The target is a putative flavodoxin from Bacillota.

Target sequence: MKTAIIYDSRTHTTEKAAAFIAKGIVESGYSEVRCFNIDEADLDYIKQSDMVIFGSPTYMASVTGKMKNWLESNIKKLNLAGKLGGAYATEQYIHGGAENAIKEMIVFMMVAGMMVYSGGSACGKPVIHLGPVGMSQNIEDFEEVFFIYGKRMGEQLGKLQKS

Starting minibinder sequence: SIYSKELEKFGKEAKKKAEKAAEKGDVNNYIIYESFKRGVEKIVKLDAKGLLTEEDKKELIRLLKKALKSDDVDEKFEIAREIHKINNEAAN

Structure prediction before any mutation:
Amino acid sequence: MKTAIIYDSRTHTTEKAAAFIAKGIVESGYSEVRCFNIDEADLDYIKQSDMVIFGSPTYMASVTGKMKNWLESNIKKLNLAGKLGGAYATEQYIHGGAENAIKEMIVFMMVAGMMVYSGGSACGKPVIHLGPVGMSQNIEDFEEVFFIYGKRMGEQLGKLQKS
Amino acid sequence: SIYSKELEKFGKEAKKKAEKAAEKGDVNNYIIYESFKRGVEKIVKLDAKGLLTEEDKKELIRLLKKALKSDDVDEKFEIAREIHKINNEAAN
Repeated sequence: MKTAIIYDSRTHTTEKAAAFIAKGIVESGYSEVRCFNIDEADLDYIKQSDMVIFGSPTYMASVTGKMKNWLESNIKKLNLAGKLGGAYATEQYIHGGAENAIKEMIVFMMVAGMMVYSGGSACGKPVIHLGPVGMSQNIEDFEEVFFIYGKRMGEQLGKLQKS
Repeated sequence: SIYSKELEKFGKEAKKKAEKAAEKGDVNNYIIYESFKRGVEKIVKLDAKGLLTEEDKKELIRLLKKALKSDDVDEKFEIAREIHKINNEAAN
């Protein structure tokens, strides 16, 4: 199975978070993975993916304008309906609104007809209700939560393909 | 043992390639070689616990050799996934 992780990243922080998630997905044993900045996204790989995860830095308590425009411009090209979906964000401030950025990406995924998942309360600790968040200034300190999220997403993909 | 020395060599090679990929900003190869490094670490633990069959040991070495010679990102990701699948099944 294939997973695409697609993000906007200018200072590499959101890209590092994607790499942490991707390691968890590979370690689940259920999916290969590719990470793409939206500037260089392989639309054919995304179209062939069984799972797609979206990521953004938090700007003005929202996704970046670049990410929003990319989603609007490409949503019909990606064949997202029926795929497993997830979202993550990075932020500079603990009260910066990263969970609002995550909710915006969830709304896009629901409009696209995706099945959205984060593990929620069902996977125990750490609890990830909507999607993982990391602080930009010390993103490496969040590697564990992003890795665990990735492993949970990969395991869920495996369960859905077996049913 | 010969098996343990081979695994140590692969772990060091994977670590080195992960560091080079990170230096270049090559995120996909970074993920690949980090996943191989972690795969080798798991193999060492499973072998120490007697949880790997001789067939598993042979196949894991074959996969690691193929992966470290490959220049194809798609092939390397599939091999990384396969190594971890074998390790996860052996751990059950």

All structures and binding changes described here are computed predictions, and none has been checked by experiment.

Problem: Binder Glu78, on helix 4, sits near the similarly charged target Glu32. What does E78R do?

Solution: The modelled interface improves greatly, and this variant becomes the parent, the design on which further mutations are made. Arg78 rests against target Glu32, although binder Arg81 loses a hydrogen bond to the backbone of target Gly29. Relief of charge repulsion is the likely benefit.

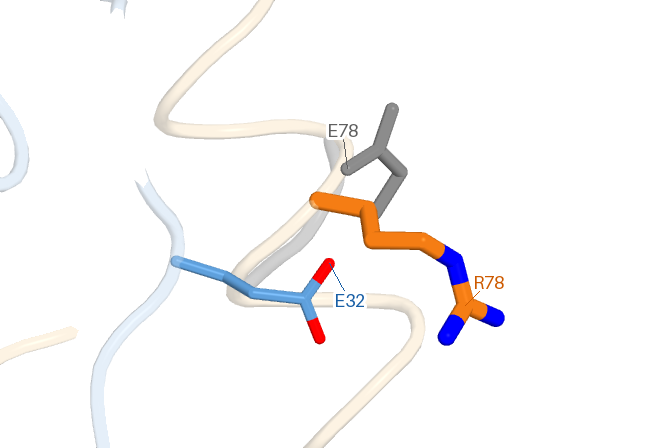
E78R is shown with target Glu32, with the old side chain in gray, the new one in orange and the target in blue. Each close-up shows one of several predicted models, with close polar atoms joined by dashes; the description keeps to bonds found in a majority of the models.

Problem: On binder helix 2, Ile31 touches target Ala19, Ala22, Lys23 and Cys35, and Ser35 touches target Val26. On helix 4, Asp74 forms a salt bridge with target Arg34 near target Glu32. How does I31V/S35V/D74Q fare?

Solution: It is far inferior by the score and is dropped. Val31 no longer reaches target Cys35, Val35 still meets Val26, and Gln74 touches Arg34 without a salt bridge. The damage cannot be assigned to any one mutation.

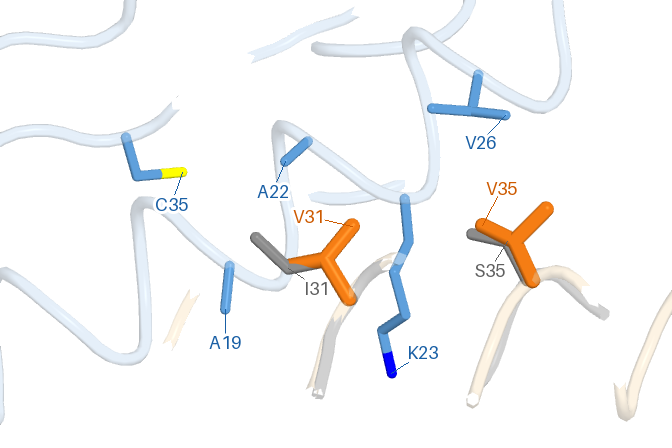
I31V and S35V are shown with target Ala19, Ala22, Lys23, Val26 and Cys35.

Problem: Binder Arg81, on helix 4, lies along the target loop of Gly29, Tyr30 and Ser31 and pairs with target Glu32. What follows from R81Y?

Solution: The mutation is predicted to impair binding, so Arg81 stays. Tyr81 keeps the loop contacts and touches target Val26 and Glu32, but the salt bridge is gone, and binder Asn28 and Ile31 lose hold of target Cys35. The rigid ring may be an awkward fit.

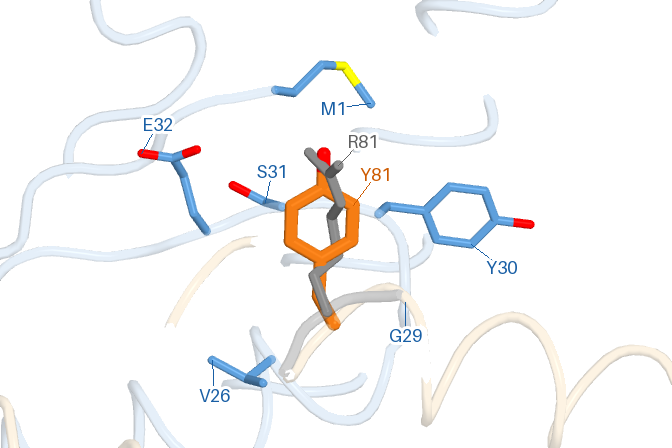
R81Y is shown with target Val26, Gly29, Tyr30, Ser31 and Glu32.

Problem: Binder Glu34, on helix 2, makes a salt bridge with target Lys23. What is the effect of E34Q?

Solution: The predicted effect is strongly negative, and the parent is kept. No reliable bound arrangement emerges. Glutamine is similar in size but neutral, which suggests that the charge is what matters.

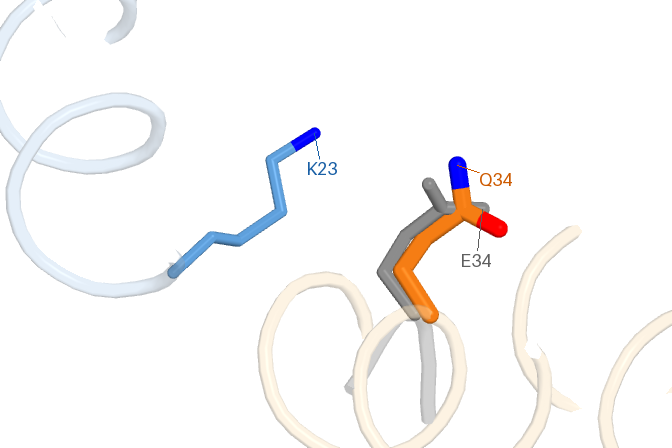
E34Q is shown with target Lys23.

Problem: What if E34R instead replaces that same partner of target Lys23?

Solution: This is predicted to diminish binding sharply, so Glu34 remains. Again the binder cannot be placed with confidence. Arginine probably turns an attraction to the lysine into repulsion.

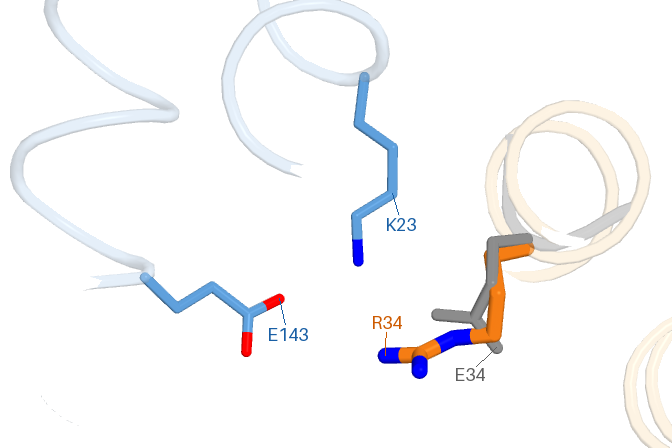
E34R, laid onto the parent's pose, is shown with target Lys23 and Glu143.

Problem: Binder Tyr30, on helix 2, grazes target Ala19 and Lys23. How does Y30Q compare with the parent?

Solution: Predicted binding is about the same, and the mutation is not kept. Gln30 makes no lasting target contact, so the ring seems to contribute little.

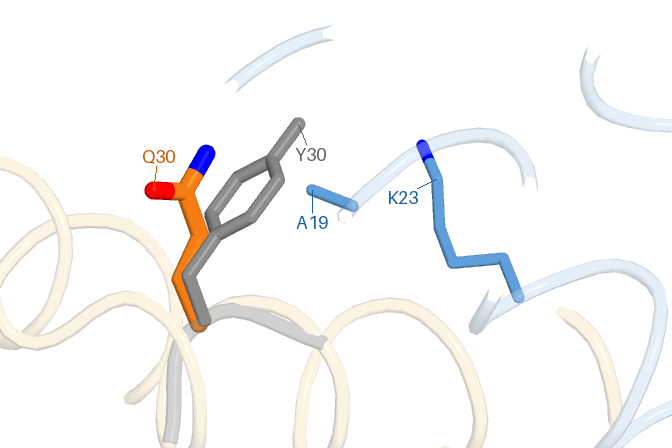
Y30Q is shown with target Ala19 and Lys23.

Problem: Binder Arg81 still contacts target Gly29, Tyr30, Ser31 and Glu32. What does R81V do?

Solution: It is predicted to boost binding and joins E78R in the parent. Val81 nestles against target Val26, Gly29, Ser31 and Glu32. Tyrosine gives up the same salt bridge and causes the same shifts elsewhere, so those changes do not explain the difference. A compact hydrophobic group may simply fit better.

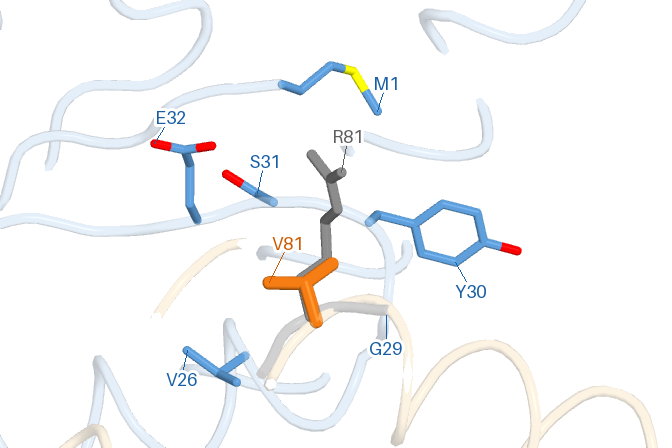
R81V is shown with target Val26, Gly29, Tyr30, Ser31 and Glu32.

Problem: Binder Ile31 now touches target Ala19, Ala22 and Lys23, while binder Phe36, also on helix 2, has no stable target contact. Binder Asp74 pairs with target Arg34 near Glu32. How does I31V/F36L/D74A fare?

Solution: The variant is superior by the score, and all three mutations enter the parent. Val31 keeps the same partners, Leu36 stays off the target, and Ala74 only brushes Arg34. Binder Asn28 regains its hydrogen bond to the backbone of target Cys35. Removing an acid near Glu32 may offset the lost salt bridge, but this round isolates no single cause.

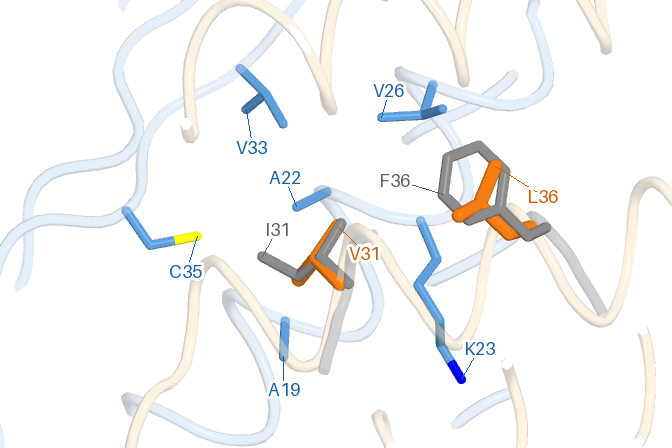
I31V and F36L are shown with target Ala19, Ala22, Lys23, Val26, Val33 and Cys35.

Problem: Binder Val31 faces Ala19, Ala22 and Lys23 on a target helix. What happens with V31Y?

Solution: The mutation is predicted to impair binding severely and is discarded. The model finds no convincing way to seat the binder, probably because the ring is too large for the space between the helices.

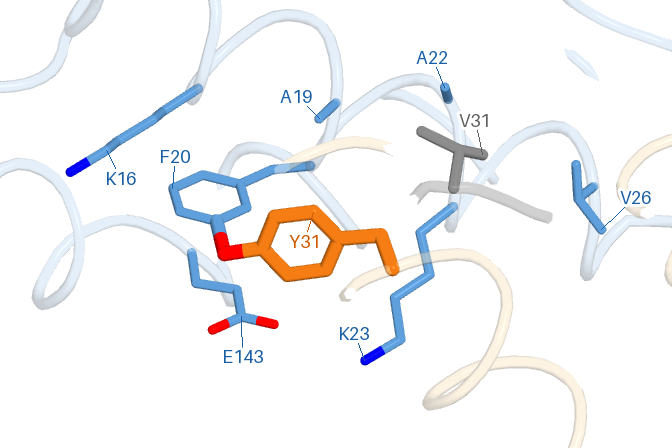
V31Y is shown with nearby target residues, including Ala19, Phe20, Ala22, Lys23 and Val26.

Problem: Gly25, in a binder loop, lightly touches target Glu15. What does G25N bring?

Solution: The predicted effect is about neutral, and Gly25 stays. Asn25 reaches target His12, but this peripheral contact apparently adds little.

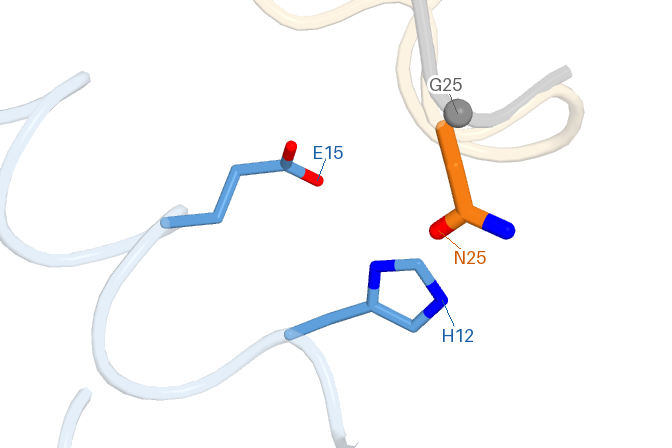
G25N is shown with target His12 and Glu15.

Problem: Binder Ala74 makes glancing contact with target Arg34. How does A74G compare?

Solution: The two are roughly level by the score, so alanine is retained. Gly74 also skims Arg34, suggesting that the methyl group matters little. Binder Arg78 gains a salt bridge to target Glu32 without evident net benefit.

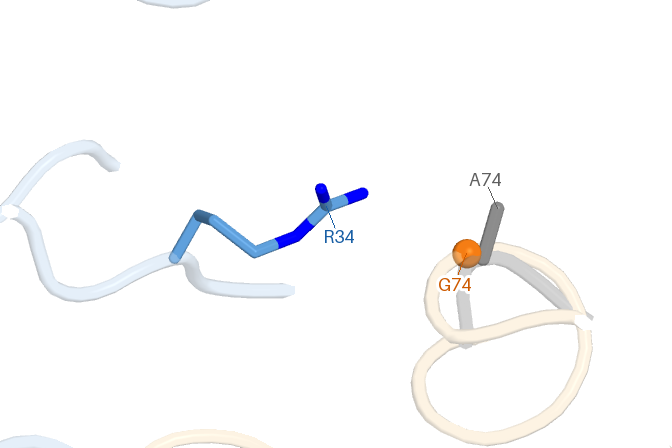
A74G is shown with target Arg34.

Problem: Binder Val31 remains against target Ala19, Ala22 and Lys23. What is the effect of V31F?

Solution: It is predicted to diminish binding greatly, and Val31 is kept. As with tyrosine, no dependable complex is modelled. Phenylalanine has no hydroxyl, so ring bulk is the likely shared cause.

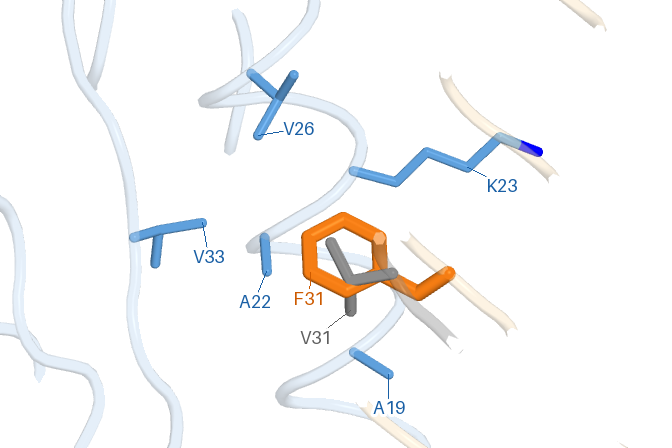
V31F is shown with target Ala19, Ala22, Lys23, Val26 and Val33.

Problem: On binder helix 2, Val27 touches target Glu15, Ala19 and Cys35, and Glu34 pairs with target Lys23. On helix 4, Phe77 lies against target Val26, Val33 and Arg34. What does V27A/E34D/F77H do?

Solution: The modelled interface deteriorates markedly, and the parent stands. Ala27 loses steady contact, while Asp34 keeps the salt bridge. His77 forms hydrogen bonds with target Arg34 and the Val33 backbone but leaves Val26, and binder Asn28 lets go of target Arg34 and Cys35. Lost hydrophobic packing is a plausible cause, though the three effects cannot be separated.

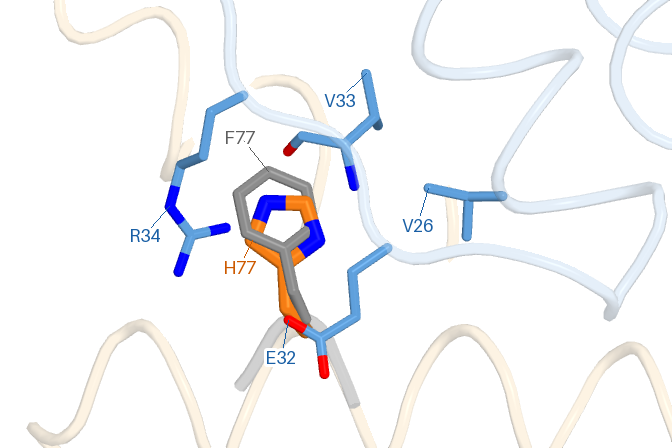
F77H is shown with target Val26, Glu32, Val33 and Arg34.

Problem: Binder Asn28, on helix 2, touches target Arg34 and Cys35 and hydrogen-bonds to the Cys35 backbone. How does N28Q fare?

Solution: Predicted binding hardly moves, and Asn28 remains. Gln28 preserves the hydrogen bond and the Arg34 contact, so either amide appears to serve.

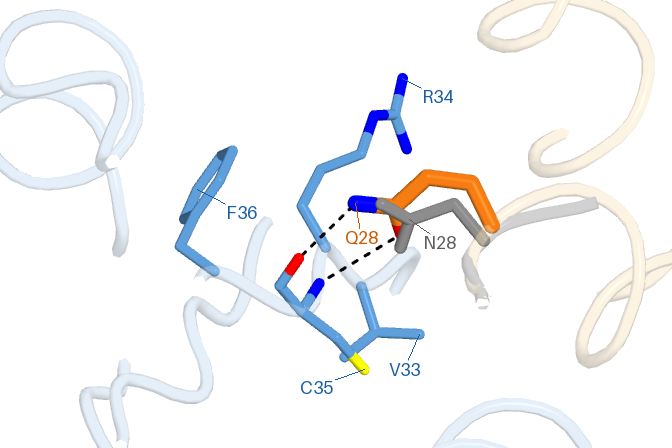
N28Q is shown with target Val33, Arg34, Cys35 and Phe36.

Problem: In this parent, binder Tyr30 rests on target Ala19. What follows from Y30H?

Solution: The modelled interface is about as good as before, so the parent is unchanged. His30 only grazes target Ala19 and Lys23. Together with Y30Q, this points to a tolerant position.

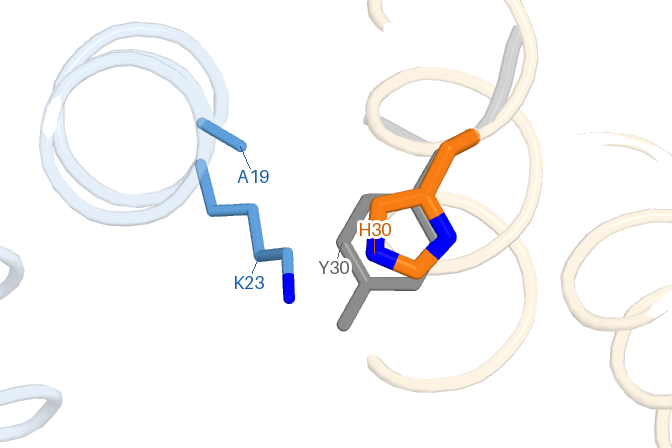
Y30H is shown with target Ala19 and Lys23.

Problem: Binder Ser35 sits against target Val26. What does S35D do?

Solution: The variant is far inferior by the score and is set aside. Asp35 still touches Val26 but brings a negative charge near target Glu27, and binder Val81 loses contact with target Val26 and Ser31. Repulsion and the cost of burying a charge probably both contribute.

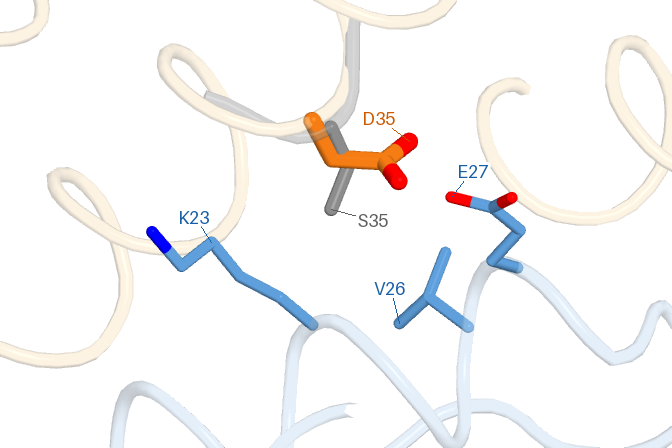
S35D is shown with target Lys23, Val26 and Glu27.

The best design overall is the parent from round eight, carrying I31V/F36L/D74A/E78R/R81V. Together these mutations are predicted to improve binding greatly over the start, and the interface is modelled with confidence.

Final sequence: SIYSKELEKFGKEAKKKAEKAAEKGDVNNYVIYESLKRGVEKIVKLDAKGLLTEEDKKELIRLLKKALKSDDVAEKFRIAVEIHKINNEAAN

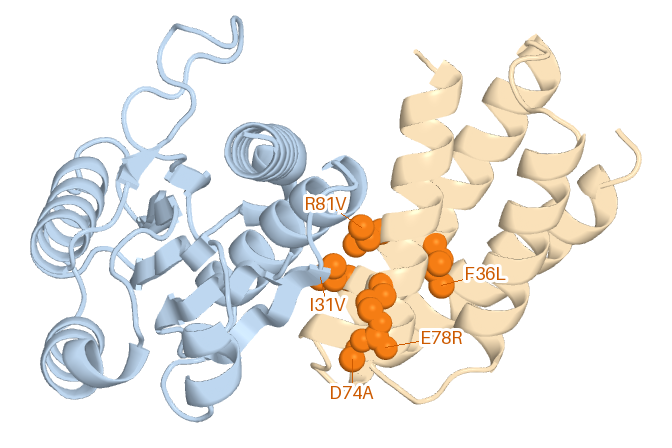
The final complex is shown with the target in pale blue, the binder in pale orange and the side chains that differ from the start as orange spheres.

The predictions favor a binder that meets this target with helices 2 and 4. On helix 2, they favor an acid at position 34 for target Lys23 and a modest aliphatic side chain at 31 against target Ala19 and Ala22. Serine suits position 35, and either amide at 28 can reach the backbone of target Cys35. Binder Val27 adds packing, and Arg38 and Lys42 pair with target Glu27, though none of these three is tested alone.

On helix 4, the predictions favor arginine over glutamate at 78, near target Glu32, and a compact valine at 81. Alanine or glycine serves at 74. The best design also keeps Phe77 against target Val26, Val33 and Arg34, along with untested contacts from binder Val73, His84 and Asn88. Elsewhere, binder positions 25 and 30 appear forgiving. The changes to avoid, by these predictions, are aromatic rings at 31, tyrosine at 81, loss or reversal of the charge at 34, and acids at 35 or 78 beside the target's glutamates.